Client: How does a binder grip a surface where exposed aromatic rings lie among charged side chains? My target is a cold shock domain-containing protein from a Caldilineaceae bacterium, and my binder is a nanobody.

Target: MSKPKLQDQTLFCSRCGISFVWSVQEQDADGAAEGNTTPRFCPGCRYLLPGENRERGLVKWYNVRKRYGFITRAEGADLFVHGSALSKASRLHPGDLVEFDVEADPRGPTARSVKILVQADKSVT

Starting nanobody: EVQLVESGGGLVQAGGSLRLSCVASGISIGDSPNAWYRQPPGNERDWVATIVEEVTAYADSVKGRFTVSRDNAKNTLYLQMNSLEPEDTATYYCWDDDAEIWGQGTLVTVSS

Backbone model:
């Protein structure tokens, strides 16, 4: 069976409600993957959403010397984080936007596999 | 010998308050992450609160009602529990991360 010709589509973001265009080029890139071809979120919200099975939060506090800190989330308890959950070159600062997994740990719920998505502006020094 | 010993548990009516203590011996708790856990009857231990240096975090179920603190001069971790509910009934345990030890627990019973 030949596939129908594609046209730009207007979709609505499930998160913020804004309309956005799902272009033919984007549909071609997505179109072979049946279960996940229609985007649910606008481009802006896509940057704010975590990867599959991940959460996002803001760094509340981080002690660089001891490599401990906390991450606050929109929902759920603040998470403990240790520097071992980061790449070696990374350090956290208050206000950083991060993405992570959550695991149980004797220190409380703990962030793992932490990725910094947006660094806080540190223009005050 | 390295030990943590909890105390201050007891029977209290709903809406009441208790302060739990966890006294450390053989170690200093000053720079260690410390936590409170609780084990309701017939259930697994649940995280309650953590303190690292002077920064605290709480489980959603206790936020605003419980306060964790410590007094390094007394080598003691505290849990102030206010506005207690029957669902807070549990054995409460303290944890010291550097020593990787639990206390023996203190029972809190909240009656309706």
């Amino acid at each position: 069976m030949s596939k129908p010709k594609l046209q730009d589509q207007t979709l609505f973001c499930s998160r913020c409600g804004i309309s956005f265009v799902w272009s033919v080029q984007e549909q071609d890139a997505d179109g072979a993957a049946e279960g996940n071809t229609t985007p649910r979120f606008c481009p802006g919200c896509r940057y704010l959403l975590p990867g599959e099975n991940r959460e996002r939060g803001l760094v509340k506090w981080y002690n660089v010397r001891k490599r401990y800190g906390f991450i606050t989330r929109a929902e759920g308890a603040d998470l403990f984080v240790h520097g071992s959950a980061l790449s070696k070159a990374s350090r956290l600062h208050p206000g950083d936007l991060v993405e992570f997994d959550v695991e149980a740990d004797p220190r409380g719920p703990t962030a793992r596999s932490v990725k910094i998505l947006v660094q806080a502006d540190k223009s005050v020094t | 010998e390295v030990q943590l010993v909890e105390s201050g548990g007891g029977l209290v009516q709903a809406g009441g308050s208790l302060r739990l203590s966890c006294v450390a011996s053989g170690i200093s708790i000053g720079d260690s992450p410390n936590a409170w856990y609780r084990q309701p009857p017939g259930n697994e231990r649940d995280w309650v609160a953590t303190i690292v240096e002077e920064v605290t975090a709480y489980a959603d179920s206790v936020k605003g009602r419980f306060t964790v603190s410590r007094d390094n001069a007394k080598n003691t971790l505290y849990l102030q529990m206010n506005s207690l509910e029957p669902e807070d009934t549990a054995t409460y345990y303290c944890w010291d991360d550097d020593a990787e030890i639990w206390g023996q627990g203190t029972l809190v019973t909240v009656s309706s």

Consultant: The target's strands display W61, Y68, F70 and F80, bordered by K60, K66, D78 and a loop carrying P106 and R107. The binder must cover the rings while accommodating those charges. Every structure and binding effect here is computed, not measured. Numbering runs sequentially along each chain, without an antibody scheme, and mutations are always the binder's.

Client: Does E53D+V55Y+T56G, in CDR2, impair binding?

Consultant: No, predicted binding improves greatly. Y55 keeps valine's contacts with the target's W61 and F70, and adds hydrogen bonds to K60 and D78. D53 trades contacts with the target's W61 and N63 for a salt bridge to K66, while G56 gives up only glancing contacts. Credit can't be divided, but this becomes the best design so far, the base for further mutations.

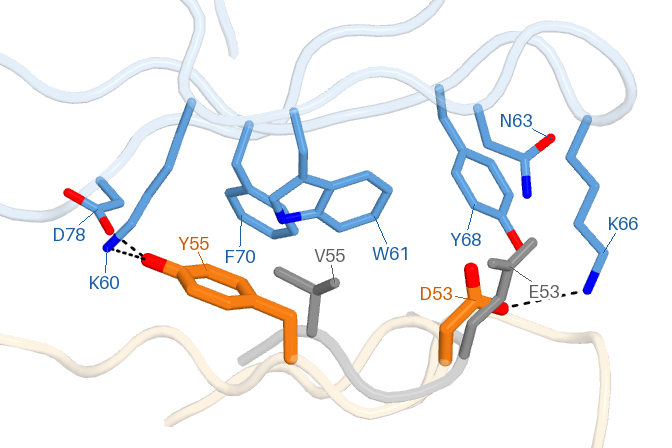
V55Y and E53D near the target's K60, W61, K66 and D78, with old side chains gray, new ones orange and target residues blue. Dashes in these pictures mark polar contacts in a single prediction; the text counts only contacts that most of the models share.

Client: If we make P33Y in CDR1, do we lose affinity?

Consultant: Yes, predicted affinity falls sharply, and no reliable complex emerges. Proline rests against the target's Y68 and R107, where tyrosine is probably too bulky.

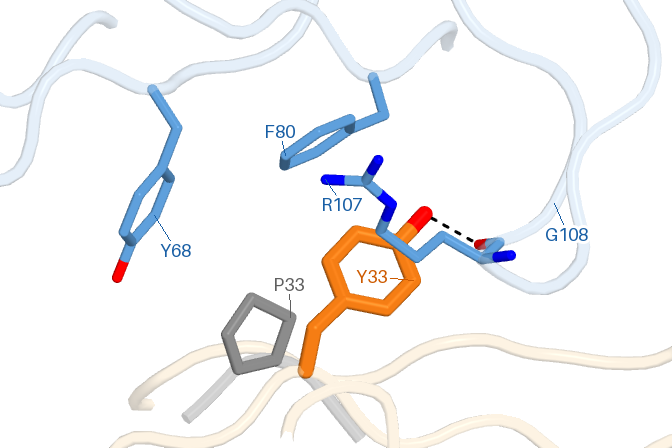
P33Y beside the target's Y68, F80 and R107.

Client: Is A57S in CDR2 a help, a hindrance or neither?

Consultant: A predicted hindrance. Serine keeps alanine's contact with the target's F70 and adds a hydrogen bond to D78's backbone. That bond may not repay the cost of stripping water from a hydroxyl.

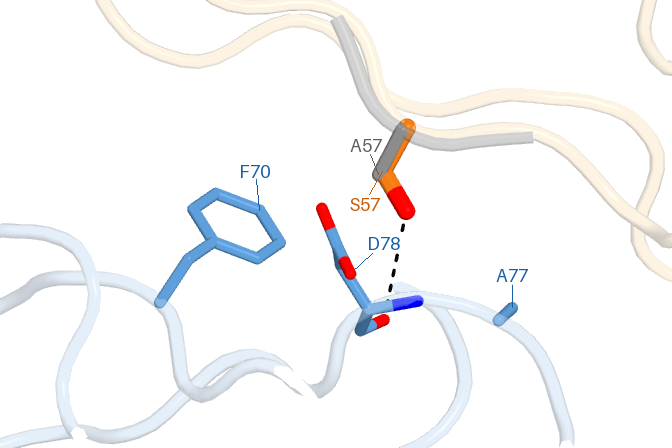
A57S near the target's F70 and D78.

Client: What's the verdict on T50A+D53G+A57G in CDR2?

Consultant: Very unfavourable: the model finds no convincing binding arrangement. The mutations remove side chains that held the target's R107, K66 and F70, respectively, so I can't single out one loss.

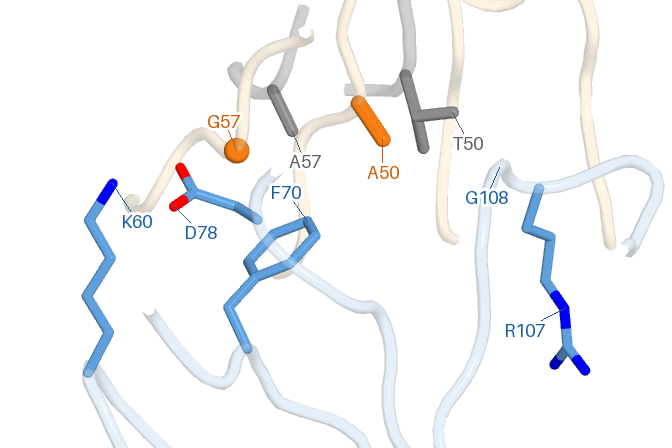
T50A and A57G near the target's F70 and R107.

Client: Does P33G+T50Y impair binding?

Consultant: Yes, predicted binding is badly impaired. Y50 reaches the target's F70 and F80 but loses threonine's hydrogen bond to R107's backbone. G33 makes no lasting contact, and the binder's V52 leaves both phenylalanines. The new ring may displace existing packing, though either mutation could be responsible.

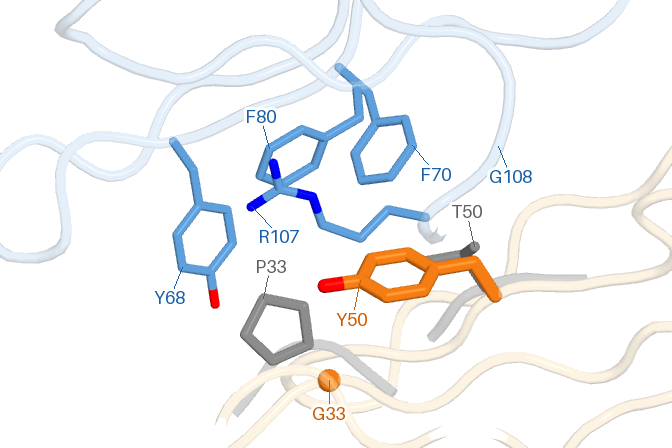
T50Y and P33G near the target's Y68, F70, F80 and R107.

Client: If we make V52A in CDR2, do we lose affinity?

Consultant: No, we're predicted to gain it. Alanine keeps the target's W61 and Y68 while releasing F70 and F80. Meanwhile the binder's P33 reaches F80, and D53 picks up W61 and N63. A smaller side chain seemingly lets its neighbours settle in. This is now the best design so far.

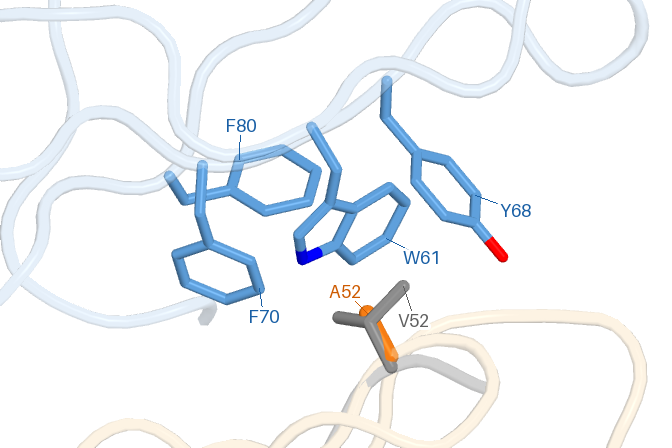
V52A facing the target's W61, Y68, F70 and F80.

Client: Your verdict on D31K+A35G+W95Y, across CDR1 and CDR3?

Consultant: A major predicted hindrance, with no dependable pose. The binder's W95 lay against the target's P106, while D31 only grazed K66 and Y68, and A35 grazed P106. Lysine might repel the target's K66, or glycine loosen the binder, but neither is isolated.

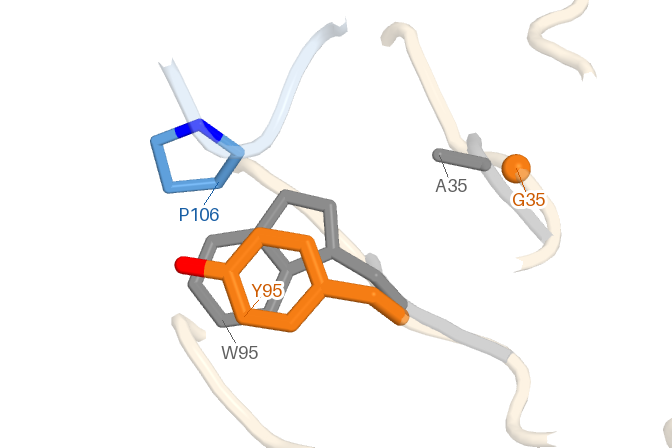
W95Y and A35G near the target's P106, overlaid on the earlier design's pose.

Client: What about A52E+W95N?

Consultant: Strongly unfavourable in the prediction, which cannot place the binder reliably. Glutamate brings charge to where alanine met the target's W61 and Y68, and asparagine removes the ring against P106. Either could be costly.

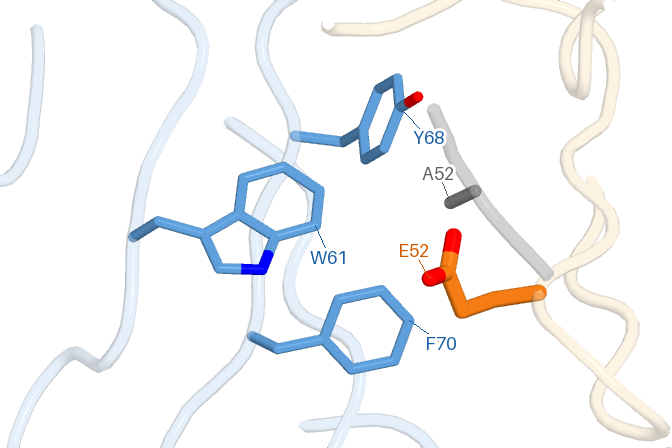
A52E beside the target's W61, Y68 and F70.

Client: Does P33V+W95Y impair binding?

Consultant: No, predicted binding improves. V33 keeps proline's contacts with the target's Y68, F80 and R107, and Y95 still covers P106, though the binder's A52 loses W61. The contacts don't explain the gain or assign it to either mutation. We carry both forward in the best design so far.

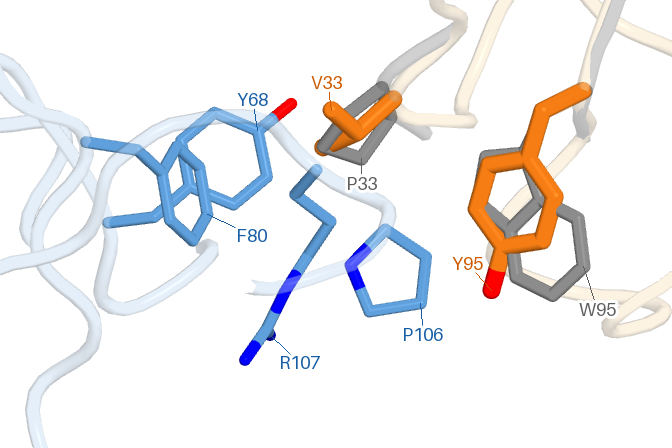
P33V and W95Y against the target's Y68, F80, P106 and R107.

Client: If we make T50E+Y95T, do we lose affinity?

Consultant: Yes, heavily, according to the model, and the docking becomes uncertain. Both the threonine bonded to the target's R107 backbone and the ring on P106 are replaced, so their effects can't be separated.

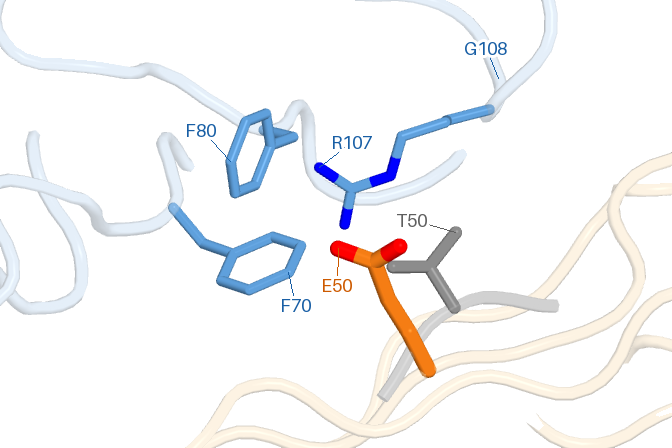
T50E near the target's F70, F80 and R107.

Client: Would Y95W+D97R in CDR3 help, hinder or do neither?

Consultant: Hinder severely, in the prediction, leaving no trustworthy pose. The binder's D97 formed a salt bridge with the target's R107, which arginine would probably repel. Tryptophan sat against P106 in earlier designs, so I suspect D97R, without proof.

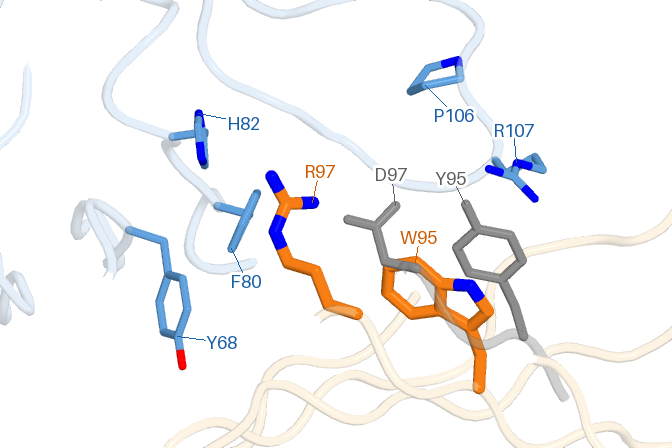
D97R and Y95W near the target's P106 and R107.

Client: What's the verdict on T50D alone?

Consultant: Very unfavourable, with no credible complex predicted. An acid near the target's R107 sounds attractive, but threonine packs against that residue and bonds to its backbone. Aspartate lacks the methyl group, and its charge is probably hard to bury.

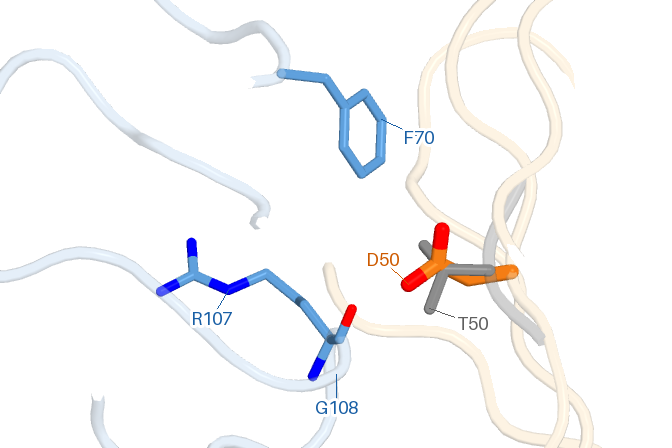
T50D near the target's F70 and R107, overlaid on the earlier design's pose.

Client: Does V33E impair binding?

Consultant: Yes, predicted binding is severely impaired and the pose is unresolved. Valine touches the target's R107 but also Y68 and F80, whose rings likely make poor surroundings for a carboxylate.

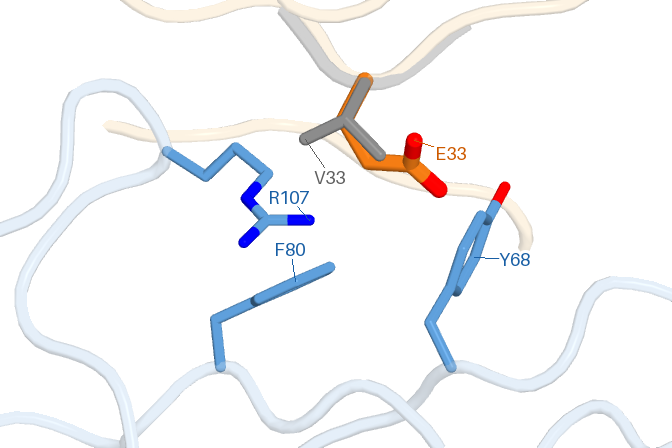
V33E beside the target's Y68, F80 and R107, overlaid on the earlier design's pose.

Client: If we go back with D53E, do we lose affinity?

Consultant: No, predicted affinity is about the same. Glutamate keeps the target's W61 and N63 but loses Y68 and the K66 salt bridge, while the binder's A52 regains W61. That bridge appears dispensable. With no clear gain, D53 stays.

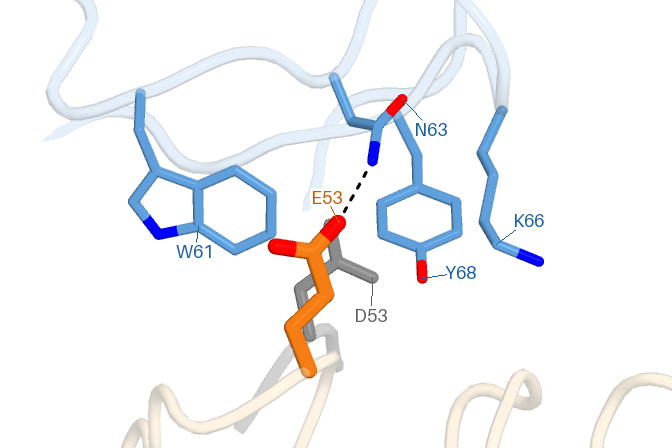
D53E near the target's W61, N63, K66 and Y68.

Client: Is Y95R a help, a hindrance or neither?

Consultant: A large predicted hindrance, without a settled pose. Aromatic faces pack well on proline, so the target's P106 probably misses tyrosine's ring. Arginine also brings positive charge near the target's R107.

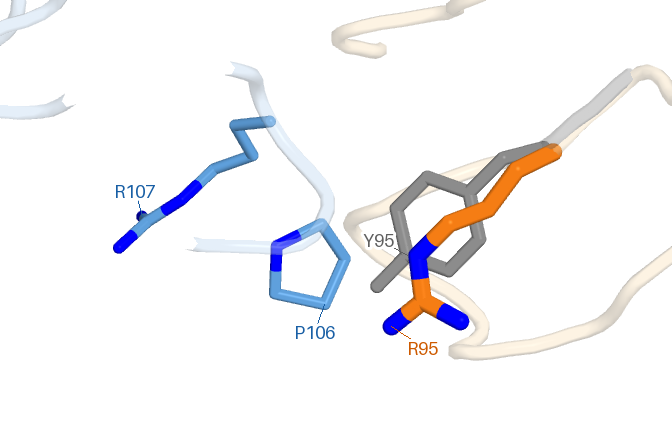
Y95R near the target's P106 and R107, overlaid on the earlier design's pose.

Client: What's the verdict on A52I?

Consultant: Unfavourable, with weaker predicted binding. Isoleucine adds the target's F70 and F80 to alanine's contact with Y68, but the binder's V33 loses Y68 and F80, and D53 loses W61. As with valine, bulk here seems to crowd out neighbours.

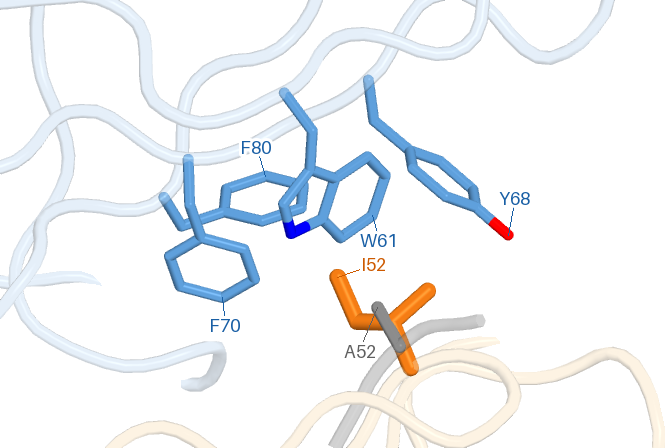
A52I facing the target's W61, Y68, F70 and F80.

Client: Does D97A impair binding?

Consultant: No; predicted binding is left essentially intact. Alanine still touches the target's R107, although the salt bridge goes, as does the binder's T50 packing there. The bridge may be too exposed to water to contribute much. We keep D97.

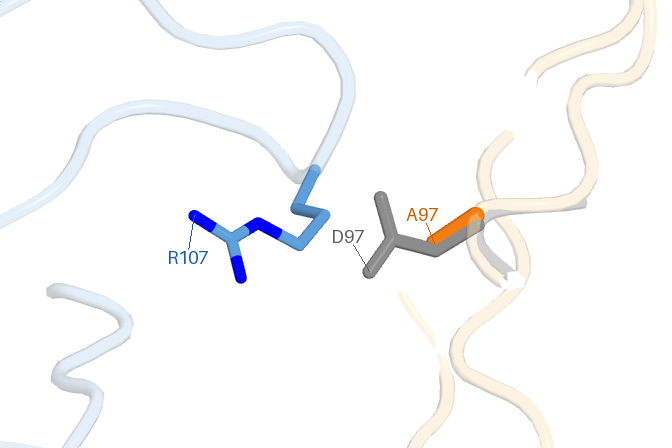
D97A beside the target's R107.

Client: If we make D53V+Y95W, do we lose affinity?

Consultant: Yes, predicted affinity falls. Valine retains only the target's Y68, losing W61, K66 and the hydrogen bonds to N63 and Y68. Tryptophan covers P106 as tyrosine did. The lost polar contacts are a plausible cause, but tryptophan may contribute.

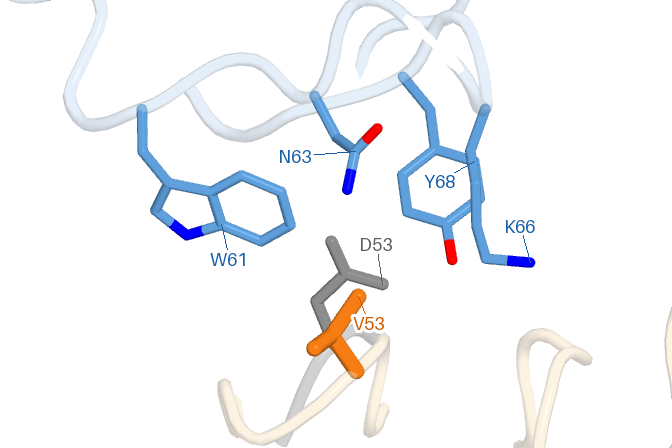
D53V near the target's W61, N63, K66 and Y68.

Client: Which design comes out best overall?

Consultant: The one carrying P33V+V52A+E53D+V55Y+T56G+W95Y. It has a confidently modelled interface and is predicted to bind far better than the start.

Final nanobody: EVQLVESGGGLVQAGGSLRLSCVASGISIGDSVNAWYRQPPGNERDWVATIADEYGAYADSVKGRFTVSRDNAKNTLYLQMNSLEPEDTATYYCYDDDAEIWGQGTLVTVSS

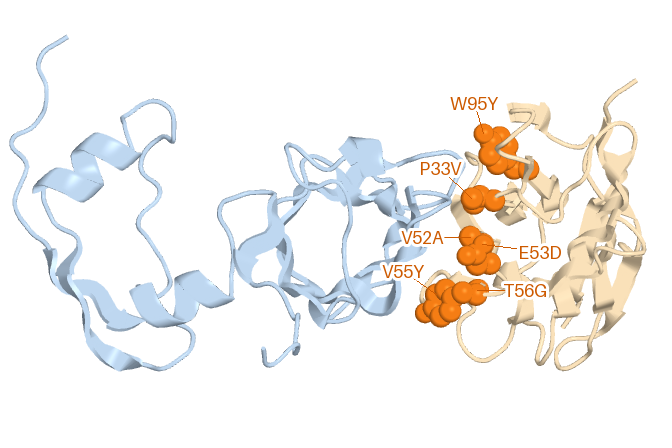
The final complex, with the target pale blue, the binder pale orange and side chains that differ from the start as orange spheres.

Client: So what does this target want from a binder?

Consultant: Over the target's aromatic patch, the predictions favour compact, nonpolar side chains: valine at binder position 33 and alanine at 52 and 57. At the patch's edge, tyrosine at 55 covers the target's W61 and F70 while bonding to K60 and D78, though it was never tried alone. Either acid suits binder position 53, near the target's N63.

Along the target's P106 and R107 loop, they favour threonine at binder position 50 and an aromatic ring at 95. The framework's Y37 and W47 also hold that loop but were never varied. Binder position 97 accepts aspartate or alanine.

The predictions argue against acids at 33 or 50, tyrosine at 33, larger side chains at 52, serine at 57, and arginine at 95 and probably 97. Close fit seems to matter more here than any single salt bridge.